# Side-chain swaps in a nanobody against a glycosyl hydrolase family 2 domain protein

The target is a glycosyl hydrolases family 2 sugar binding domain-containing protein from unclassified Candidatus Puniceispirillum.

Target sequence: MSAETLIDVDGWATPPTLDTAVYPDPVGGWNLNVMTTNFTFDAAAAGLENVEGHGHAHVYVNGVKLGRVYGDWYHIGMLPLGRNDVSVSLYANDHSGLACDGIKITSSSTVIVEQ

Starting nanobody, numbered sequentially: QVKLEESGGGLVQAGGSLRLSCAASERILTTRSVAWFRQAPGAEREFVAVINSSGVDTYYADSVKGRFTISRDNAKVTVYLQMNNLKREDTAVYFCAVQKTSSPRKKEKYYAYWGQGTQVTVSS

Backbone model:
Amino acid sequence: MSAETLIDVDGWATPPTLDTAVYPDPVGGWNLNVMTTNFTFDAAAAGLENVEGHGHAHVYVNGVKLGRVYGDWYHIGMLPLGRNDVSVSLYANDHSGLACDGIKITSSSTVIVEQ
Amino acid sequence: QVKLEESGGGLVQAGGSLRLSCAASERILTTRSVAWFRQAPGAEREFVAVINSSGVDTYYADSVKGRFTISRDNAKVTVYLQMNNLKREDTAVYFCAVQKTSSPRKKEKYYAYWGQGTQVTVSS
Repeated sequence: MSAETLIDVDGWATPPTLDTAVYPDPVGGWNLNVMTTNFTFDAAAAGLENVEGHGHAHVYVNGVKLGRVYGDWYHIGMLPLGRNDVSVSLYANDHSGLACDGIKITSSSTVIVEQ
Repeated sequence: QVKLEESGGGLVQAGGSLRLSCAASERILTTRSVAWFRQAPGAEREFVAVINSSGVDTYYADSVKGRFTISRDNAKVTVYLQMNNLKREDTAVYFCAVQKTSSPRKKEKYYAYWGQGTQVTVSS
């Protein structure tokens, strides 16, 4: 089990929200749209001290982290044939995960890749 | 407004099973997290289970883990709660609720639309 540090946002005045959607890329592969409220992507502060409401997201495909997201769009690239779980979670500048009442702030989608 | 309709409640002996359904008049249910809450007489309404829009992420109250399963069928615009090994303390009115966004939440303040509830009574 991961020993990830969590920051609970339930007590914040304006807790962040997260929604995502995954679209086929016209040239090939897939694009992820990351939609947030009350949250500021802050690439310059990654790894530094926290500012409430600032941070980044992590993208996972089938449980494996692909990278960090500091904006509204992330190019996933190609996905394996069949069923794929694409998930995104919000993180603070210091890389603590954000949670609300013990649940990580995560948005997940299923992408079916056919030949 | 979104209209939610719970069904499947009733009287059951302890150890028995029931399957609750939450159907919506609007397809908005298929794009949002949906939860079940319950309220016993004289108690505050409490969280039972939540499922995200894709059905991948589920979370349960500790008191029901291993016994209850939340699921969804987006083609039918319906969310289910399978309740097994029912106990007297599961007796309550069960409500389905639809969240404002797709990220799962446990607290009722995050939920925009609520059903009227369905009674579950577990007898010894």

All structures and outcomes are computed rather than measured, with each effect judged by comparing predicted interfaces.

## Trial 1: Val56Ala

What happens when this valine in the binder's CDR2 shrinks to alanine?

Result: Predicted affinity decreases. Val56 rests against target Asp85 and Ser108, whereas the alanine variant cannot be placed reliably. Lost packing is a plausible cause, and the starting design remains the current lead.

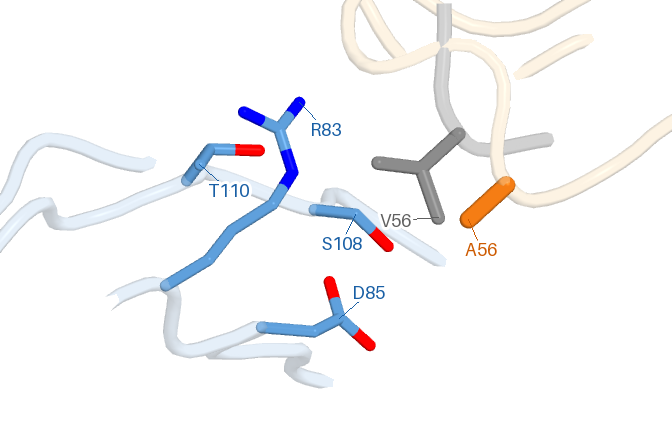
Val56Ala near target Arg83, Asp85, Ser108 and Thr110, with the old side chain gray, the new one orange and target residues blue. Dashes in these pictures mark polar contacts in a single prediction; the text counts only contacts that most of the models share.

## Trial 2: Thr101Ser/Pro104Met

How does CDR3 take a smaller hydroxyl residue together with a flexible methionine?

Result: The pair is computed to be favorable and is carried forward. Ser101 keeps threonine's contact with target Thr17. Pro104 only grazes target Ile103 and Thr106, while Met104 settles against the hydrophobic Ile103.

Binder Asp57 and Lys106 gain hydrogen bonds to the target backbone, though Ser102's backbone loses one to target Asp19. Neither swap can be credited alone.

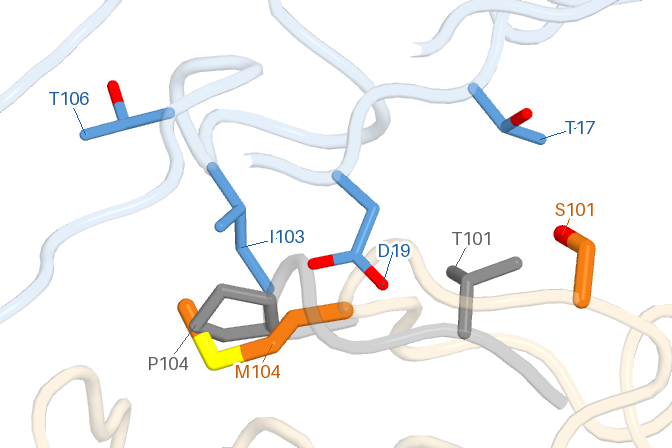
Thr101Ser/Pro104Met with target Thr17, Asp19, Ile103 and Thr106.

## Trial 3: Val56Gly

What if binder position 56 has no side chain?

Result: This is expected to be a weaker binder than the current lead. Valine's packing against target Ser108 and Ser109 disappears, as do hydrogen bonds from binder Ser54 and Asp57 to the Ser108 backbone, although binder Ser102 gains bonds elsewhere. Valine probably helps seat CDR2 on this strand.

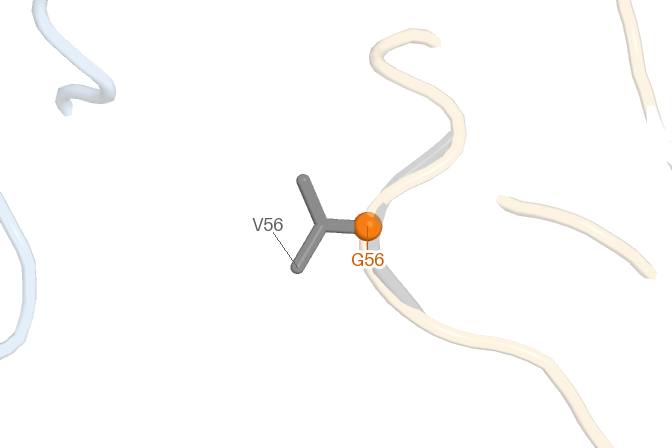
Val56Gly, with the old binder laid onto the new pose.

## Trial 4: Ser102Phe/Tyr110Phe

Do two phenylalanines suit CDR3?

Result: They are predicted to be very harmful. In the current lead, Ser102 hydrogen-bonds to the backbone of target Leu18, and Tyr110 to target Asp10. Phenylalanine lacks the hydroxyl for either bond, but the variant's placement is uncertain and this trial cannot divide the blame.

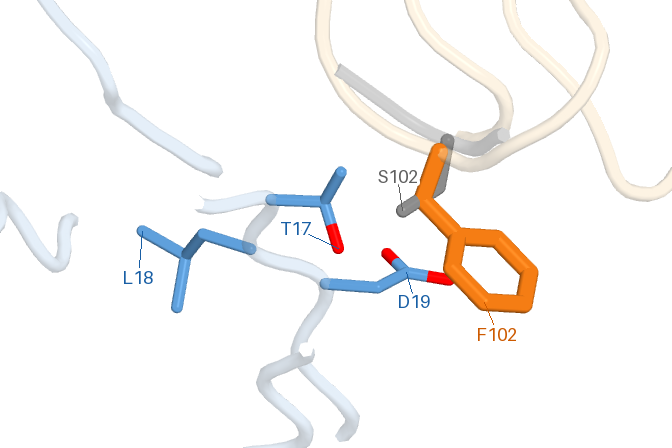
Ser102Phe beside target Thr17, Leu18 and Asp19.

## Trial 5: Arg105Trp/Lys107Tyr

What follows when aromatic rings replace two positive charges in CDR3?

Result: Predicted affinity decreases sharply. Arg105 hydrogen-bonds to the backbone of target Pro16 and touches Cys100; tryptophan lies against target Asp101 and Ile103 instead. Tyr107 hydrogen-bonds to target Asp10 but lacks lysine's salt bridges to Asp10 and Asp101.

The binder shifts, and CDR2 loses contacts. Removing positive charge beside an acidic patch likely contributes.

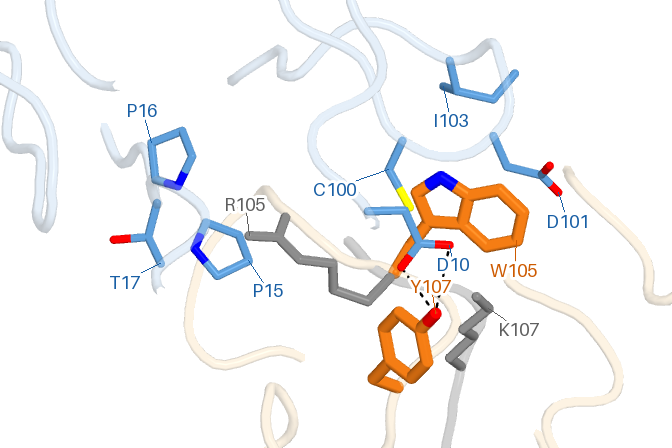
Arg105Trp/Lys107Tyr with target Asp10, Pro16, Cys100, Asp101 and Ile103.

## Trial 6: Ser53Glu/Val56Ile

How does CDR2 fare with an added acid and a larger branched residue?

Result: The combination is computed to be strongly unfavorable. Beforehand, Ser53 brushes target Asp19 and Val56 lies against target Ser108 and Ser109; afterward, no dependable pose emerges. Repulsion from Asp19 or crowding by isoleucine could be responsible.

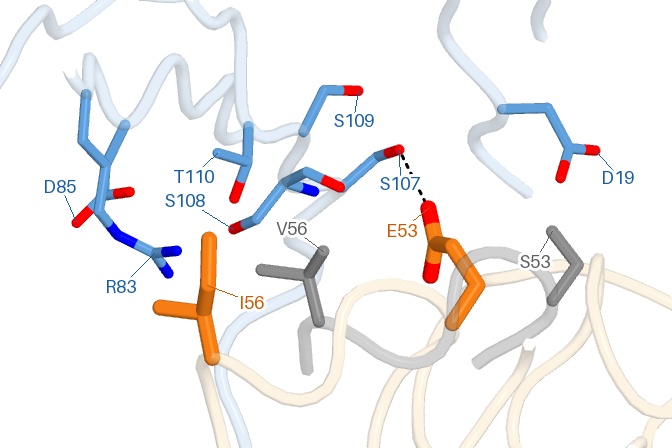
Ser53Glu/Val56Ile near target Asp19, Asp85, Ser108 and Ser109.

## Trial 7: Tyr110Phe

What is the effect of removing just this CDR3 hydroxyl?

Result: A much weaker binder is expected. Tyr110 hydrogen-bonds to target Asp10 while resting against Pro15 and Cys100. Phenylalanine keeps the ring, yet the complex is no longer modelled with confidence, suggesting that the hydrogen bond matters. This swap could suffice to explain trial 4.

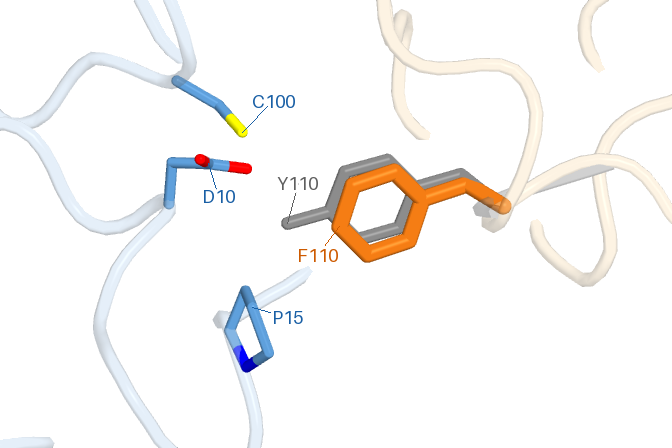
Tyr110Phe laid onto the earlier design's pose, with target Asp10, Pro15 and Cys100.

## Trial 8: Ser103Thr

Does an extra methyl group in CDR3 make a difference?

Result: Predicted affinity increases, and Thr103 joins the current lead. Both residues touch target Thr17 and hydrogen-bond to the Leu18 backbone, so the contacts do not explain the gain. Threonine's branching may steady the loop.

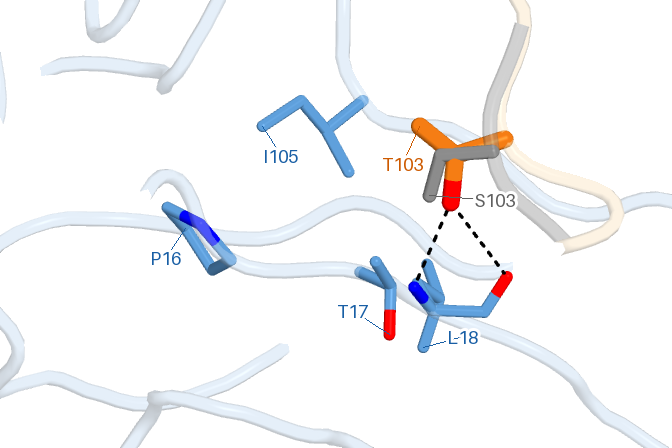
Ser103Thr among target Pro16, Thr17, Leu18 and Ile105.

## Trial 9: Lys106Leu

How does leucine compare with lysine at this CDR3 position?

Result: The swap is predicted to be very harmful. Leucine still contacts target Asp101 and Ile103, and its backbone bonds to Asp101. However, lysine's side-chain hydrogen bond to the Asp101 backbone is gone, and binder Met104 loses its packing against Ile103. A long, charged donor seems better suited here.

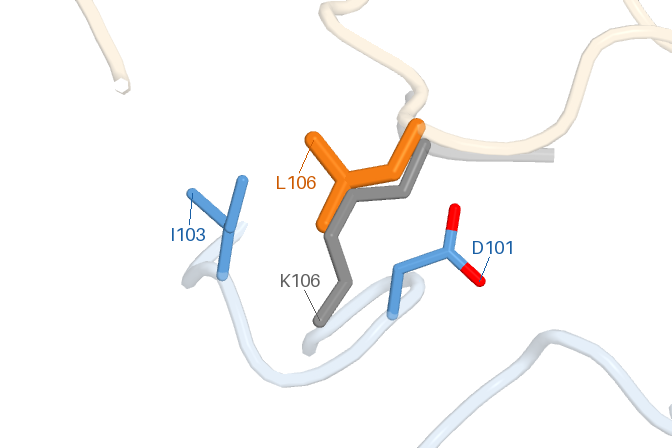
Lys106Leu beside target Asp101 and Ile103.

## Trial 10: Ser54Asn/Arg105Tyr

What comes of an amide in CDR2 paired with a tyrosine in CDR3?

Result: Together they are computed to be unfavorable. Tyr105 preserves arginine's contacts with target Pro16 and Cys100, though not its charge. Asn54 loses serine's hydrogen bond to the backbone of target Ser108, and binder Val56 parts from target Ser109. The lost contacts lie in CDR2, but either swap may contribute.

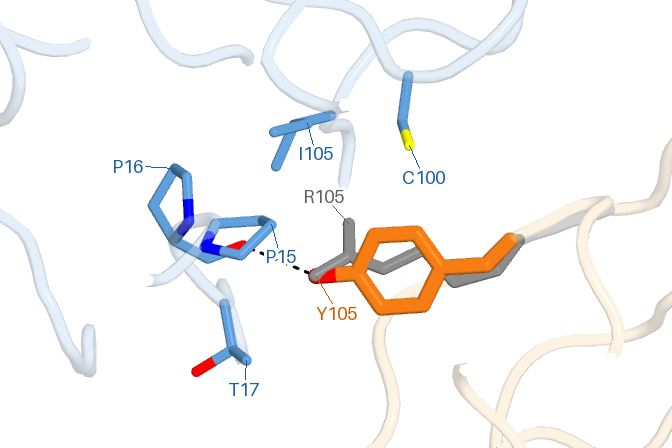
Arg105Tyr with target Pro15, Pro16, Thr17, Cys100 and Ile105.

## Trial 11: Tyr59Ile/Ser102Asn

How does the binder respond to isoleucine in CDR2 and asparagine in CDR3?

Result: Predicted affinity decreases greatly. In the current lead, Tyr59 leans on target Ile103, and Ser102 hydrogen-bonds to target Leu18 and Asp19. Isoleucine may lack the reach or asparagine may fit poorly, but without a trustworthy pose both ideas are conjecture.

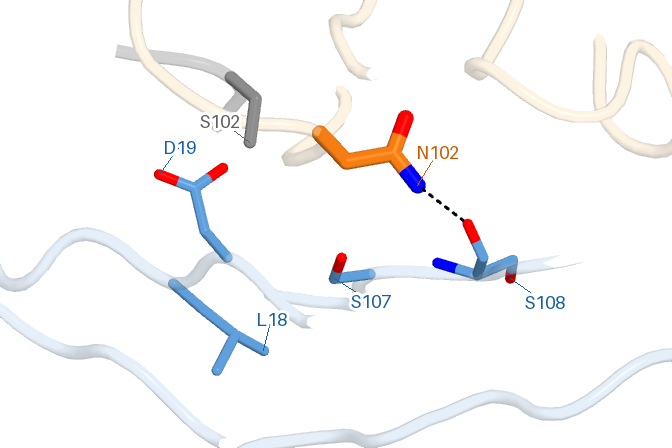
Ser102Asn near target Leu18, Asp19, Ser107 and Ser108.

## Trial 12: Asn52Gln/Thr103Arg

What do longer side chains in CDR2 and CDR3 bring?

Result: The variant is expected to be a weaker binder. Position 52 only skims the target with either residue. Arg103 gives up threonine's packing against target Thr17 and its bond to the Leu18 backbone.

The binder shifts, gaining a salt bridge from Arg105 to target Asp10 but losing Ser54's bond to target Ser108. Arginine may be too long for this spot.

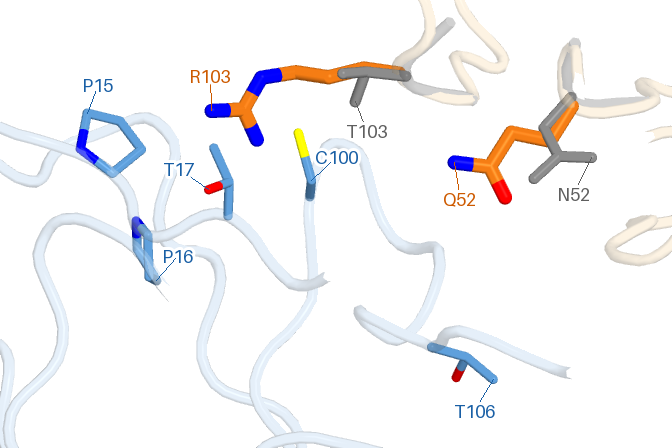
Asn52Gln/Thr103Arg, with the old binder laid onto the new pose, near target Pro15, Pro16, Thr17, Cys100 and Thr106.

## Trial 13: Ser54Gly/Asp57Glu

What if CDR2 drops one side chain and lengthens another?

Result: The pair is predicted to be harmful. Ser54 and Asp57 both hydrogen-bond to target Ser108, whereas neither replacement holds a lasting contact, and binder Val56 loses its packing too. This strand appears to favor short polar partners.

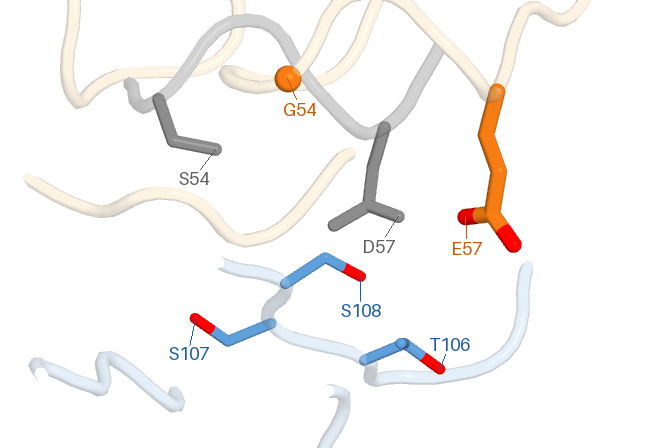
Ser54Gly/Asp57Glu alongside target Thr106, Ser107 and Ser108.

## Trial 14: Lys107Asn/Lys109Arg

How do asparagine and arginine perform in place of two CDR3 lysines?

Result: The change is computed to be unfavorable. Arg109 keeps the salt bridge to target Asp10 and adds a bond to its backbone. Neutral Asn107 loses the bridges to target Asp10 and Asp101, which, as in trial 5, is a likely cost.

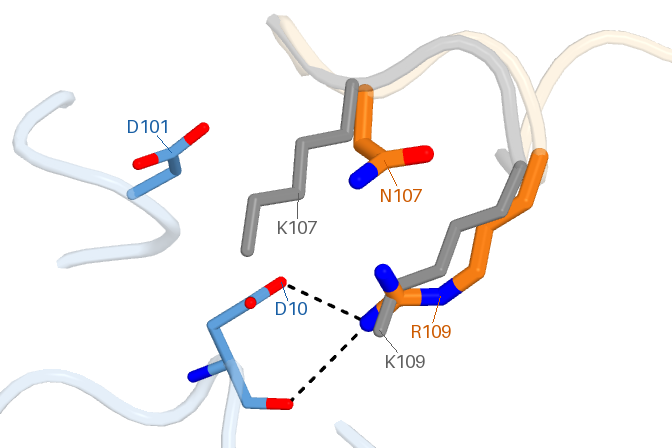
Lys107Asn/Lys109Arg facing target Asp10 and Asp101.

## Trial 15: Ser102Pro

What does proline do at this CDR3 position?

Result: It is predicted to be helpful and enters the current lead. Serine's hydrogen bonds to target Leu18 and Asp19 vanish, but proline still rests against Asp19, and binder Asp57 gains contact with target Ser107. A stiffer loop may outweigh the lost bonds.

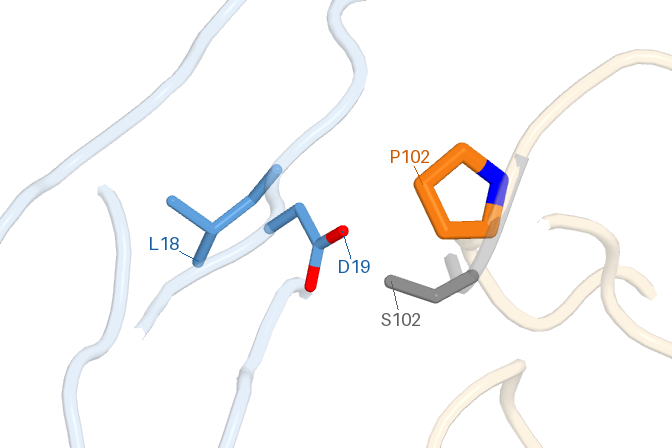
Ser102Pro next to target Leu18 and Asp19.

## Trial 16: Ser33Ala/Gln99Gly

Does trimming polar side chains in CDR1 and CDR3 matter?

Result: Predicted affinity increases, and both swaps are kept. Neither position consistently touches the target before or after, so contacts offer no explanation. An indirect effect on loop shape is possible.

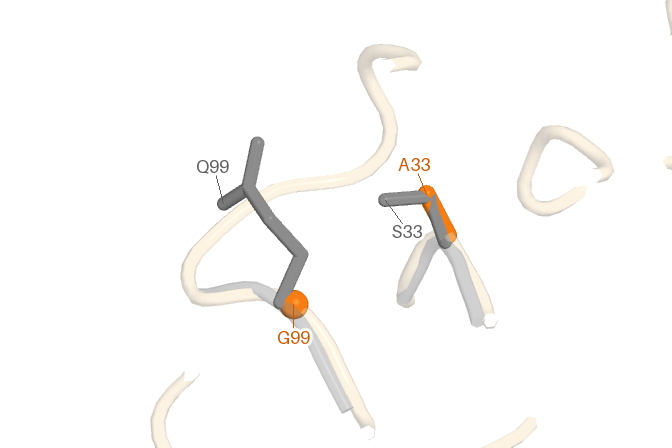
Ser33Ala/Gln99Gly in the binder.

## What the predictions favor

The best design carries Ser33Ala/Gln99Gly/Thr101Ser/Ser102Pro/Ser103Thr/Pro104Met and is expected to be a much stronger binder than the starting nanobody.

Final sequence: QVKLEESGGGLVQAGGSLRLSCAASERILTTRAVAWFRQAPGAEREFVAVINSSGVDTYYADSVKGRFTISRDNAKVTVYLQMNNLKREDTAVYFCAVGKSPTMRKKEKYYAYWGQGTQVTVSS

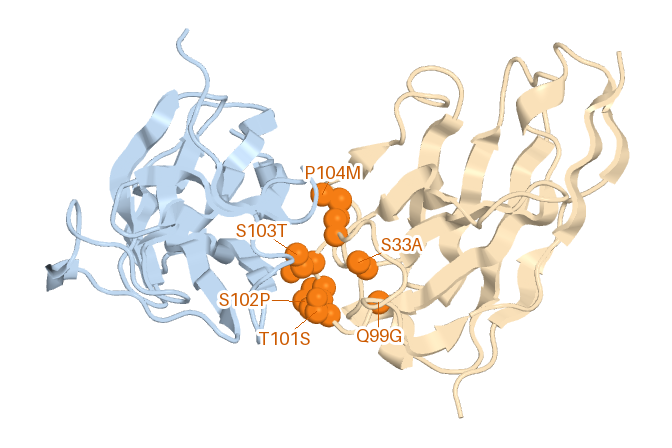
The final complex, with the target pale blue, the binder pale orange and side chains that differ from the start as orange spheres.

Around target Asp10 and Asp101, the predictions favor positive charges and hydrogen-bond donors: binder Lys106, Lys107, Lys109 and Tyr110. Single swaps support Lys106 and the Tyr110 hydroxyl most directly. Nearby, binder Arg105 bonds to the backbone of target Pro16, while binder Tyr59 and Met104 give target Ile103 hydrophobic partners.

Along the target's strands, compact side chains are preferred. Binder Ser101, Pro102 and Thr103 fit against target Thr17 to Asp19, and binder Val56 and Asp57 supply packing and hydrogen bonds at target Ser108.

The predictions argue against shrinking Val56, removing the Tyr110 hydroxyl or putting leucine at 106. Less certainly, because the evidence comes from paired swaps, they also disfavor neutralizing Lys107, altering Ser54 and Asp57 together, or placing a long side chain at 103.